# Nanobody design against IacP

The target is the putative acyl carrier protein IacP from Tautonia.

Target sequence: MSDQDLLSSVSGAIRSCSEVARDLAIDPHSRLVEDLSLDSLDLVAVMMHLQDEHAIELDLDAVPGFEVVSDLMTELARQVRPRAA

Starting nanobody: QVQLVESGGGLVQAGGSLRLSCAASGSIGSDNVMGWYRQAPGKQRELVAAISTGGTTLYADSVKGRFTISRDNAKNTVYLQMNSLKPGDTAVYYCNLLDKVSSKFESYWGQGTQVTVSS

In silico complex, binder last:
Amino acid sequence: MSDQDLLSSVSGAIRSCSEVARDLAIDPHSRLVEDLSLDSLDLVAVMMHLQDEHAIELDLDAVPGFEVVSDLMTELARQVRPRAA
Amino acid sequence: QVQLVESGGGLVQAGGSLRLSCAASGSIGSDNVMGWYRQAPGKQRELVAAISTGGTTLYADSVKGRFTISRDNAKNTVYLQMNSLKPGDTAVYYCNLLDKVSSKFESYWGQGTQVTVSS
């Protein structure tokens, strides 16, 4: 997936799972808590939405490092891109 | 540091019930989500249910009407009442705490408890 596809997927999930963020501008630098007002339940719902959309398992152990939208895009990219190993 | 201690798993016949408990200890913020995830062999880990400190809940469609999540905020303990169990509910069930700390989310996992539903 391109970066544009990743952003579209992540932003769509955020807007589907948060009434507050539905009408906000979302870009890779948007802060999940400070800019988009996502609470912990919102993040869980976003992760579930992405797993269902792409038929993948996201690494929930990476969540402590999530601060901005691009962190979600990076995790999504890692899980949707097959590895040789 | 946060520790999660799970209990209540086991073997039960289809149609039966189990109640899972998970107690969180350590430094935990006032805005967090506790929840249950499950993973069967060869399958992806999936959310079962989650509950915020404010009492808002989220359920996977496959368990709605059969499972009930609740919490005791004073004890930082989450419960999952599982009724009308089916063989497809067989999995390792993991407790999760997602804690909002400043501008970050912190996630902690329990070691898991086996739930086996026999036909």

Numbering is sequential along each chain rather than following an antibody scheme. All structures and binding effects here are model predictions, not experimental findings.

The starting binder lays CDR3 across one face of the target: L98 meets target S40 and L43, K100 meets target V33, and F105 touches all three plus D39. The binder's own V33, in CDR1, rests on target S40 and L41, while CDR2 residues T56 and L58 reach L41 and A45. In the framework, Y37 and W109 meet target L60, and L47 meets M48. Each step edits the running best, initially this design.

## CDR3 and its neighbors

Step 1 changes S to A at position 102. Per the model, binding moves neither up nor down. This CDR3 serine only grazes target V33 and alanine makes no lasting contact, so the hydroxyl seems dispensable. The edit is not kept.

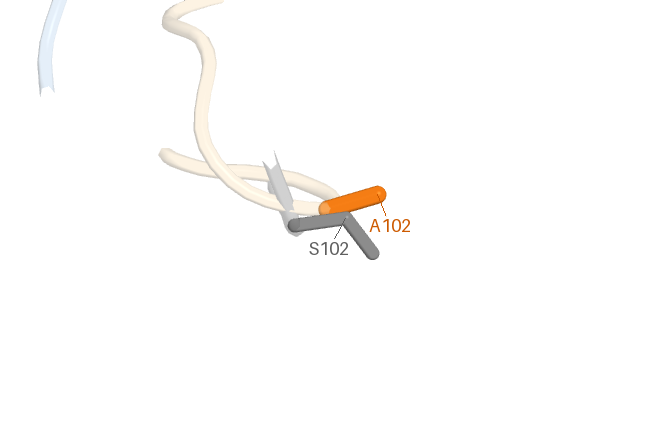
S to A at 102, with the old binder overlaid on the new pose, old side chain gray, new orange, and no target residue (blue in close-ups) near enough to draw. Only one of the repeated predictions is pictured each time, with dashes for its possible hydrogen bonds; the text counts only contacts that most of the models share.

Step 2 changes T to N at position 56, S to G at 103 and F to V at 105. The computed outcome is negative for binding, and the edits are dropped. The old residues touch target L41, E34 and the patch around L43, respectively. The variant cannot be placed reliably, though losing the large ring is a plausible cost.

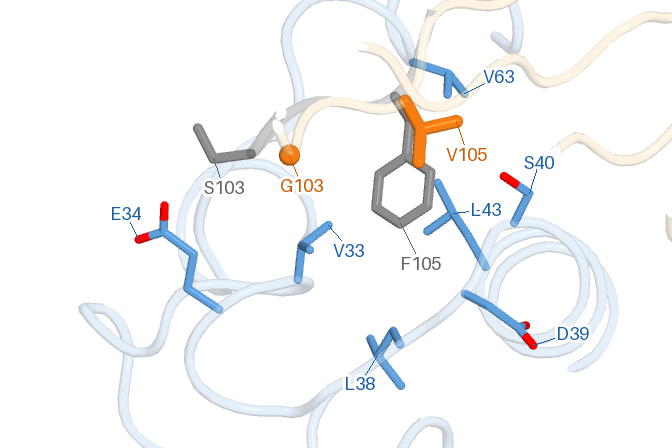
F to V at 105 and S to G at 103, overlaid on the earlier pose near target V33, E34 and L43.

Step 3 swaps V to N at position 33, L to H at 98 and F to T at 105, leaving a weaker predicted binder. All three original side chains are hydrophobic and gather around target S40. Polar replacements probably cover the neighboring L41 and L43 poorly, but the pose is uncertain. None is kept.

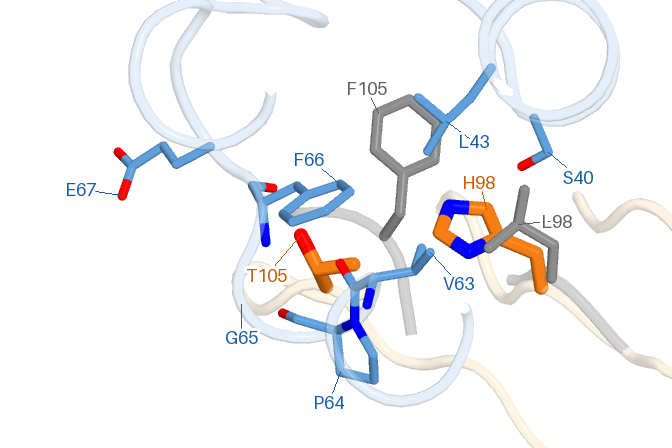
F to T at 105 and L to H at 98, overlaid on the earlier pose near target S40, L43 and F66.

Step 4 changes L to F at position 58 and F to M at 105. Modelled binding moves downward, so both are discarded. A bulkier ring replaces the leucine against target A45, and a flexible chain replaces the ring against L43. With no dependable pose, either could be responsible.

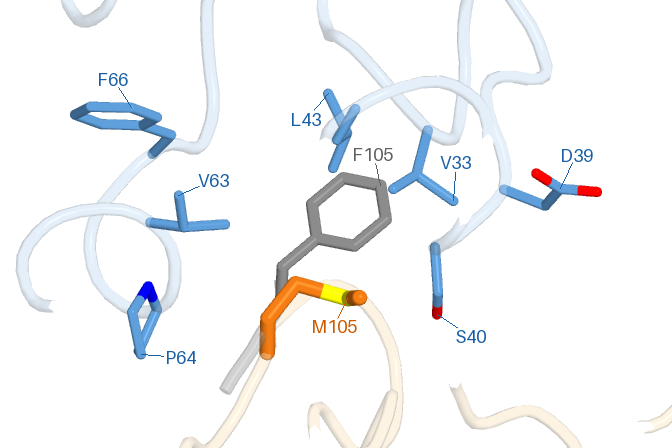
F to M at 105, with target V33, S40, L43 and F66.

Step 5 changes S to D at position 103, K to Y at 104 and F to Y at 105. The computed outcome is flat, and the running best stands. The old residues touch target E34, brush E67 and cover the L43 patch, respectively. Retaining an aromatic ring at 105 may help, though the variant's placement is doubtful.

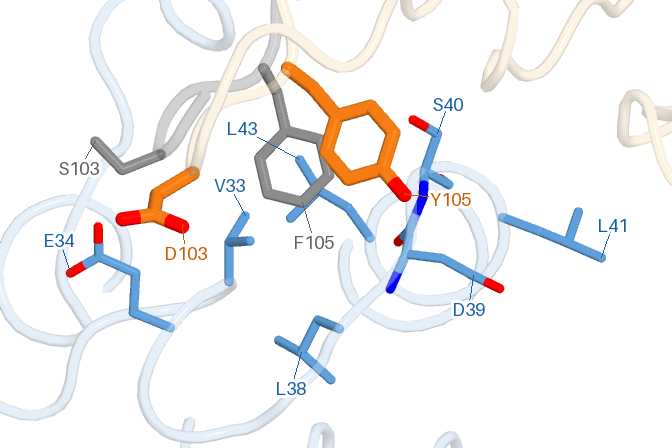
F to Y at 105 and S to D at 103, overlaid on the earlier pose near target V33, E34 and L43.

Step 6 swaps K to M at position 100, giving a weaker predicted binder, and is dropped. Lysine lies against target V33, which methionine might seem to suit. No trustworthy pose emerges, and the contacts do not explain the loss.

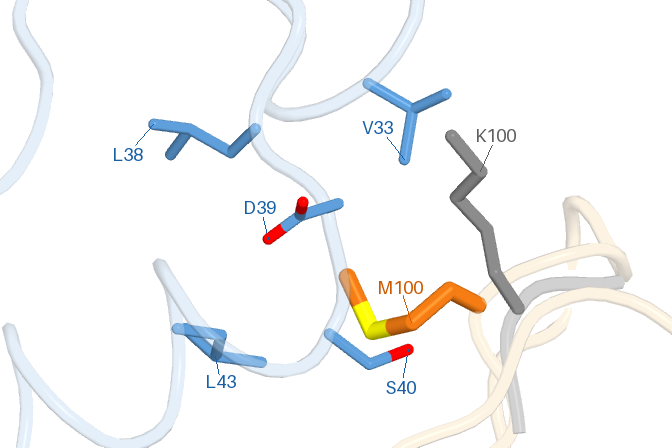
K to M at 100, overlaid on the earlier pose near target V33, L38 and D39.

Step 7 changes L to V at position 58 and F to N at 105. Per the model, binding falls, and neither is kept. Both side chains shrink, which could uncover target A45 and L43, although the new pose is too uncertain to tell.

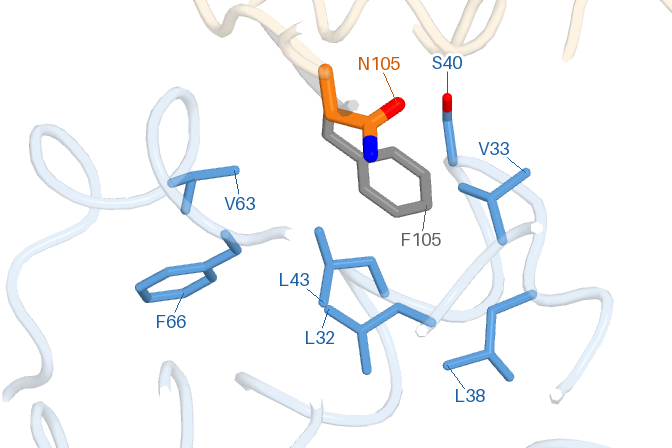
F to N at 105, overlaid on the earlier pose near target V33, L43 and F66.

## The target's L60 and V63

Step 8 changes S to M at position 107. The computed outcome is strongly positive for binding, and this becomes the running best. The CDR3 serine scarcely reaches target L60, whereas methionine settles against V63. Its longer, nonpolar chain probably covers hydrophobic surface that serine leaves open. Binder Q44 also gains a hydrogen bond to target E57.

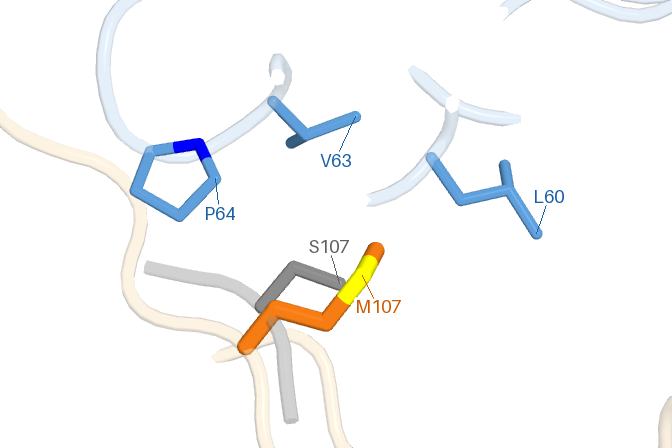
S to M at 107, with target L60, V63 and P64.

## The target's S40 helix and surrounding surface

Step 9 swaps L to F at position 58 and L to P at 98, leaving a far weaker predicted binder. In the running best, L58 spans target L41, V44, A45 and M48, and L98 makes a backbone hydrogen bond to target S40. Proline cannot donate such a bond and the ring may crowd the helix, but the pose is unresolved. Both are dropped.

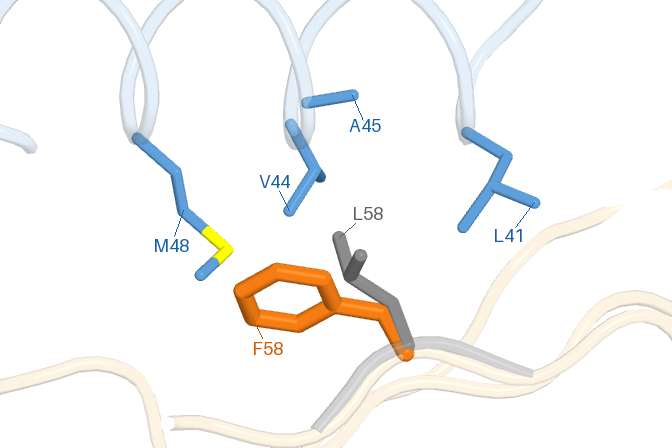
L to F at 58, overlaid on the earlier pose near target L41, V44, A45 and M48.

Step 10 changes K to L at position 100 and S to G at 103. Modelled binding moves upward, and both carry forward. Leucine keeps the contact with target V33, while glycine gives up a hydrogen bond to E34. The binder also loses the Q44 hydrogen bond, L98's contact with target L43 and F105's with D39. These contacts do not explain the gain. Leucine's shape may suit target V33, since methionine's hydrophobicity did not suffice, or glycine may relax the loop.

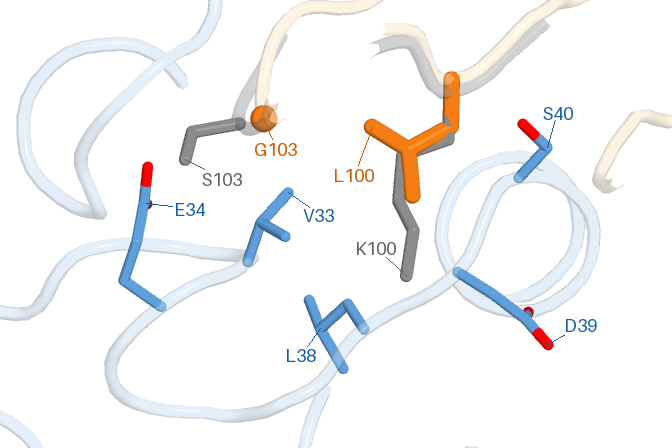
K to L at 100 and S to G at 103, with target V33, E34 and D39.

Step 11 changes S to N at position 52 and G to S at 55, both in CDR2. The computed outcome is flat, so neither is kept. Position 52 touches target L41 before and after, and 55 stays out of steady contact. Binder D31 gains hydrogen bonds to target S40, with no net predicted benefit.

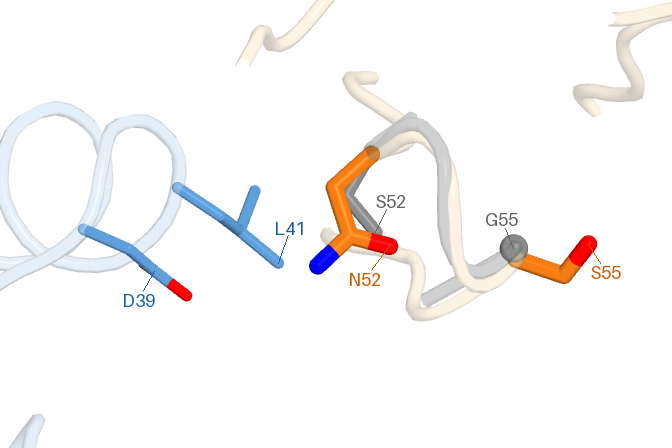
S to N at 52 and G to S at 55, with target D39 and L41.

Step 12 swaps L to P at position 100 and F to N at 105, giving a much weaker predicted binder, and is discarded. Both old residues cover target V33, and F105 also covers L43. The variant has no reliable placement; lost hydrophobic cover or a loop distorted by proline could account for the fall.

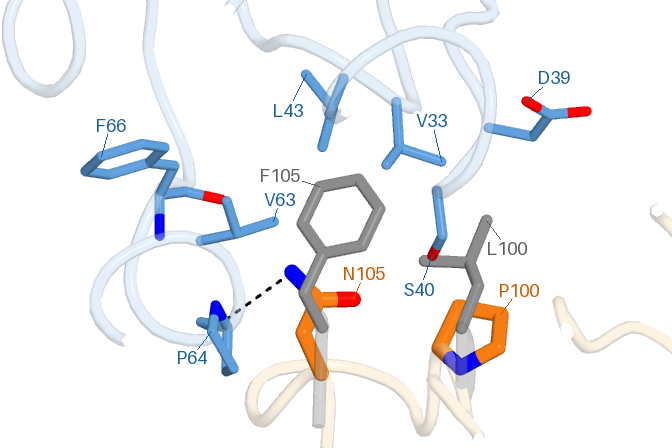
F to N at 105 and L to P at 100, with target V33, L43 and F66.

Step 13 changes K to R at position 104. Per the model, binding stays level, and lysine remains. Arginine turns a glancing contact with target E67 into a salt bridge, which may be too exposed to water to add much.

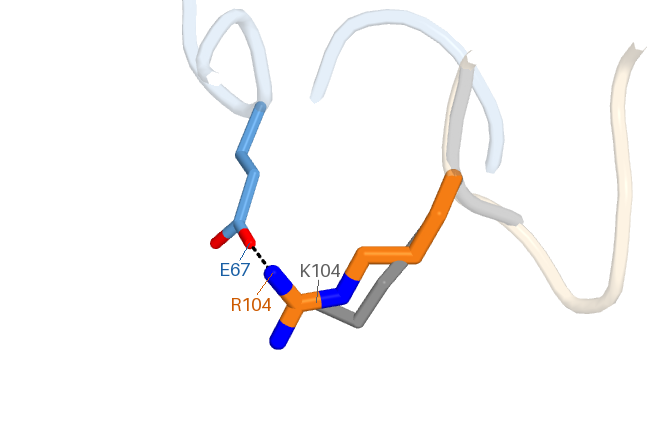
K to R at 104, with target E67.

Step 14 changes L to I at position 58, G to I at 103 and K to N at 104. The computed outcome is negative, and all are dropped. I58 retains target L41, A45 and M48 but loses V44. I103 sets a nonpolar group against charged E34, while N104 still only skims E67. Either isoleucine could be the cost.

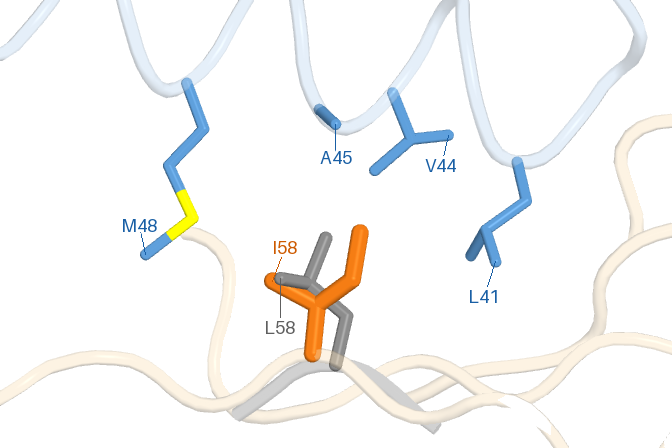
L to I at 58, with target L41, V44, A45 and M48.

Step 15 swaps G to S at position 29, S to N at 52 and F to W at 105, giving a stronger predicted binder and a new running best. Position 29, in CDR1, has no steady contact either way, and 52 still touches target L41. Where phenylalanine meets target V33 and L43, tryptophan also reaches D39, S40, V63 and F66, and hydrogen-bonds to the F66 backbone. Binder D31 gains contact with target D39 and hydrogen bonds to S40, while L98 loses its bond to S40. The larger ring and its NH donor are the likeliest explanation, though no variant isolates them.

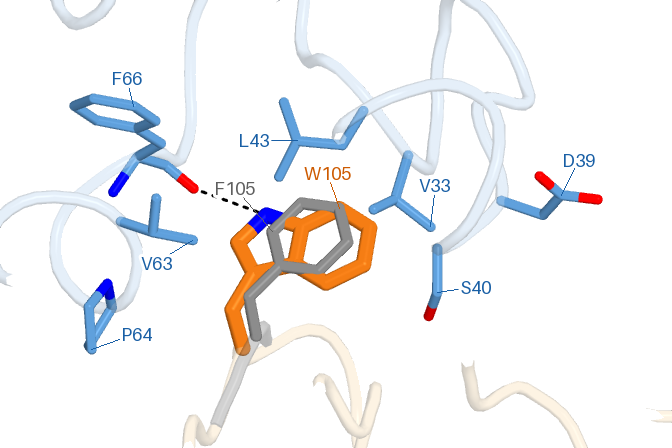
F to W at 105, with target V33, L43, V63 and F66.

Step 16 changes D to M at position 31, T to R at 56 and L to F at 98. Modelled binding moves downward, and none is kept. R56 adds a salt bridge to target D42, and F98 extends to V44 and V63. However, M31 abandons the hydrogen bonds to S40, and binder L47, W105 and M107 lose target V44, V63 and L60, respectively, although W105 picks up P64. The bulkier F98 may displace its neighbors.

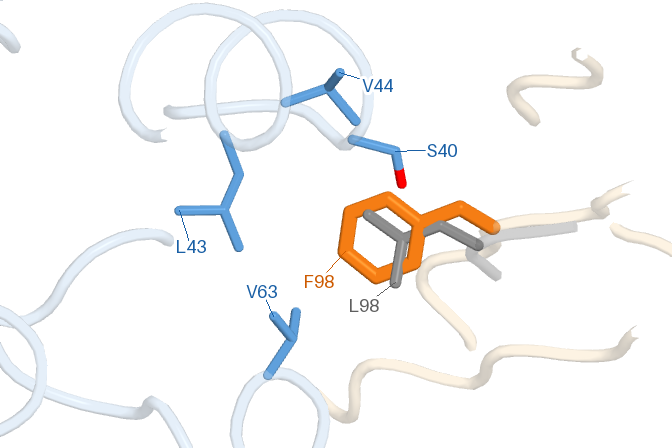
L to F at 98, with target S40, L43, V44 and V63.

Step 17 changes N to P at position 32, L to Y at 98 and W to M at 105. The computed outcome is strongly negative, and the edits are dropped. P32 loses a faint contact with target S40, Y98 shifts from S40 and L43 to V44 and V63, and M105 retains only L43. Binder D31 also lets go of target D39 and S40. Together these losses probably loosen the center of the interface.

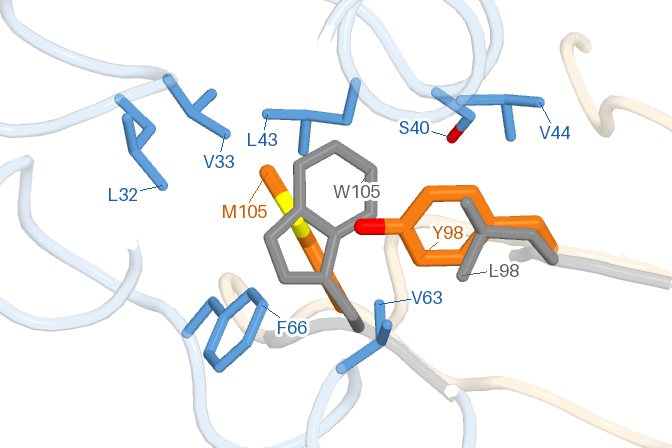
W to M at 105 and L to Y at 98, with target S40, L43, V63 and F66.

## The whole interface

The best design overall comes from step 15. It carries S29, N52, L100, G103, W105 and M107, has a confidently modelled interface, and is predicted to bind far better than the start.

Final sequence: QVQLVESGGGLVQAGGSLRLSCAASGSISSDNVMGWYRQAPGKQRELVAAINTGGTTLYADSVKGRFTISRDNAKNTVYLQMNSLKPGDTAVYYCNLLDLVSGKWEMYWGQGTQVTVSS

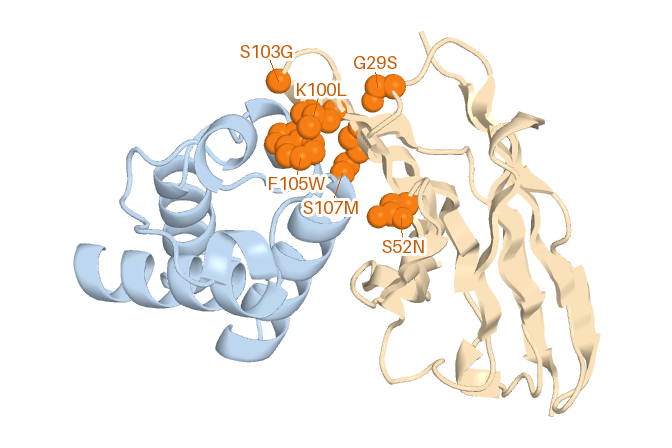
The final complex, target pale blue and binder pale orange, with side chains that differ from the start as orange spheres.

The predictions favor close hydrophobic cover of target V33, L41, L43, V44, L60 and V63. In CDR3, that means methionine at 107, the clearest single gain, and a large aromatic at 105, preferably tryptophan, which can also bond to the target's F66 backbone. Leucine is favored at 58, 98 and 100, the last paired with glycine at 103. Binder V33, Y37, L47 and W109 complete the cover, and D31 supplies a polar partner for target S40.

The predictions argue against nonaromatic residues at 105, rings at 98, proline at 98 or 100, and replacing L58, though all of this evidence comes from combined edits. Methionine at 100 is unfavorable on its own, and added salt bridges bring no evident predicted gain.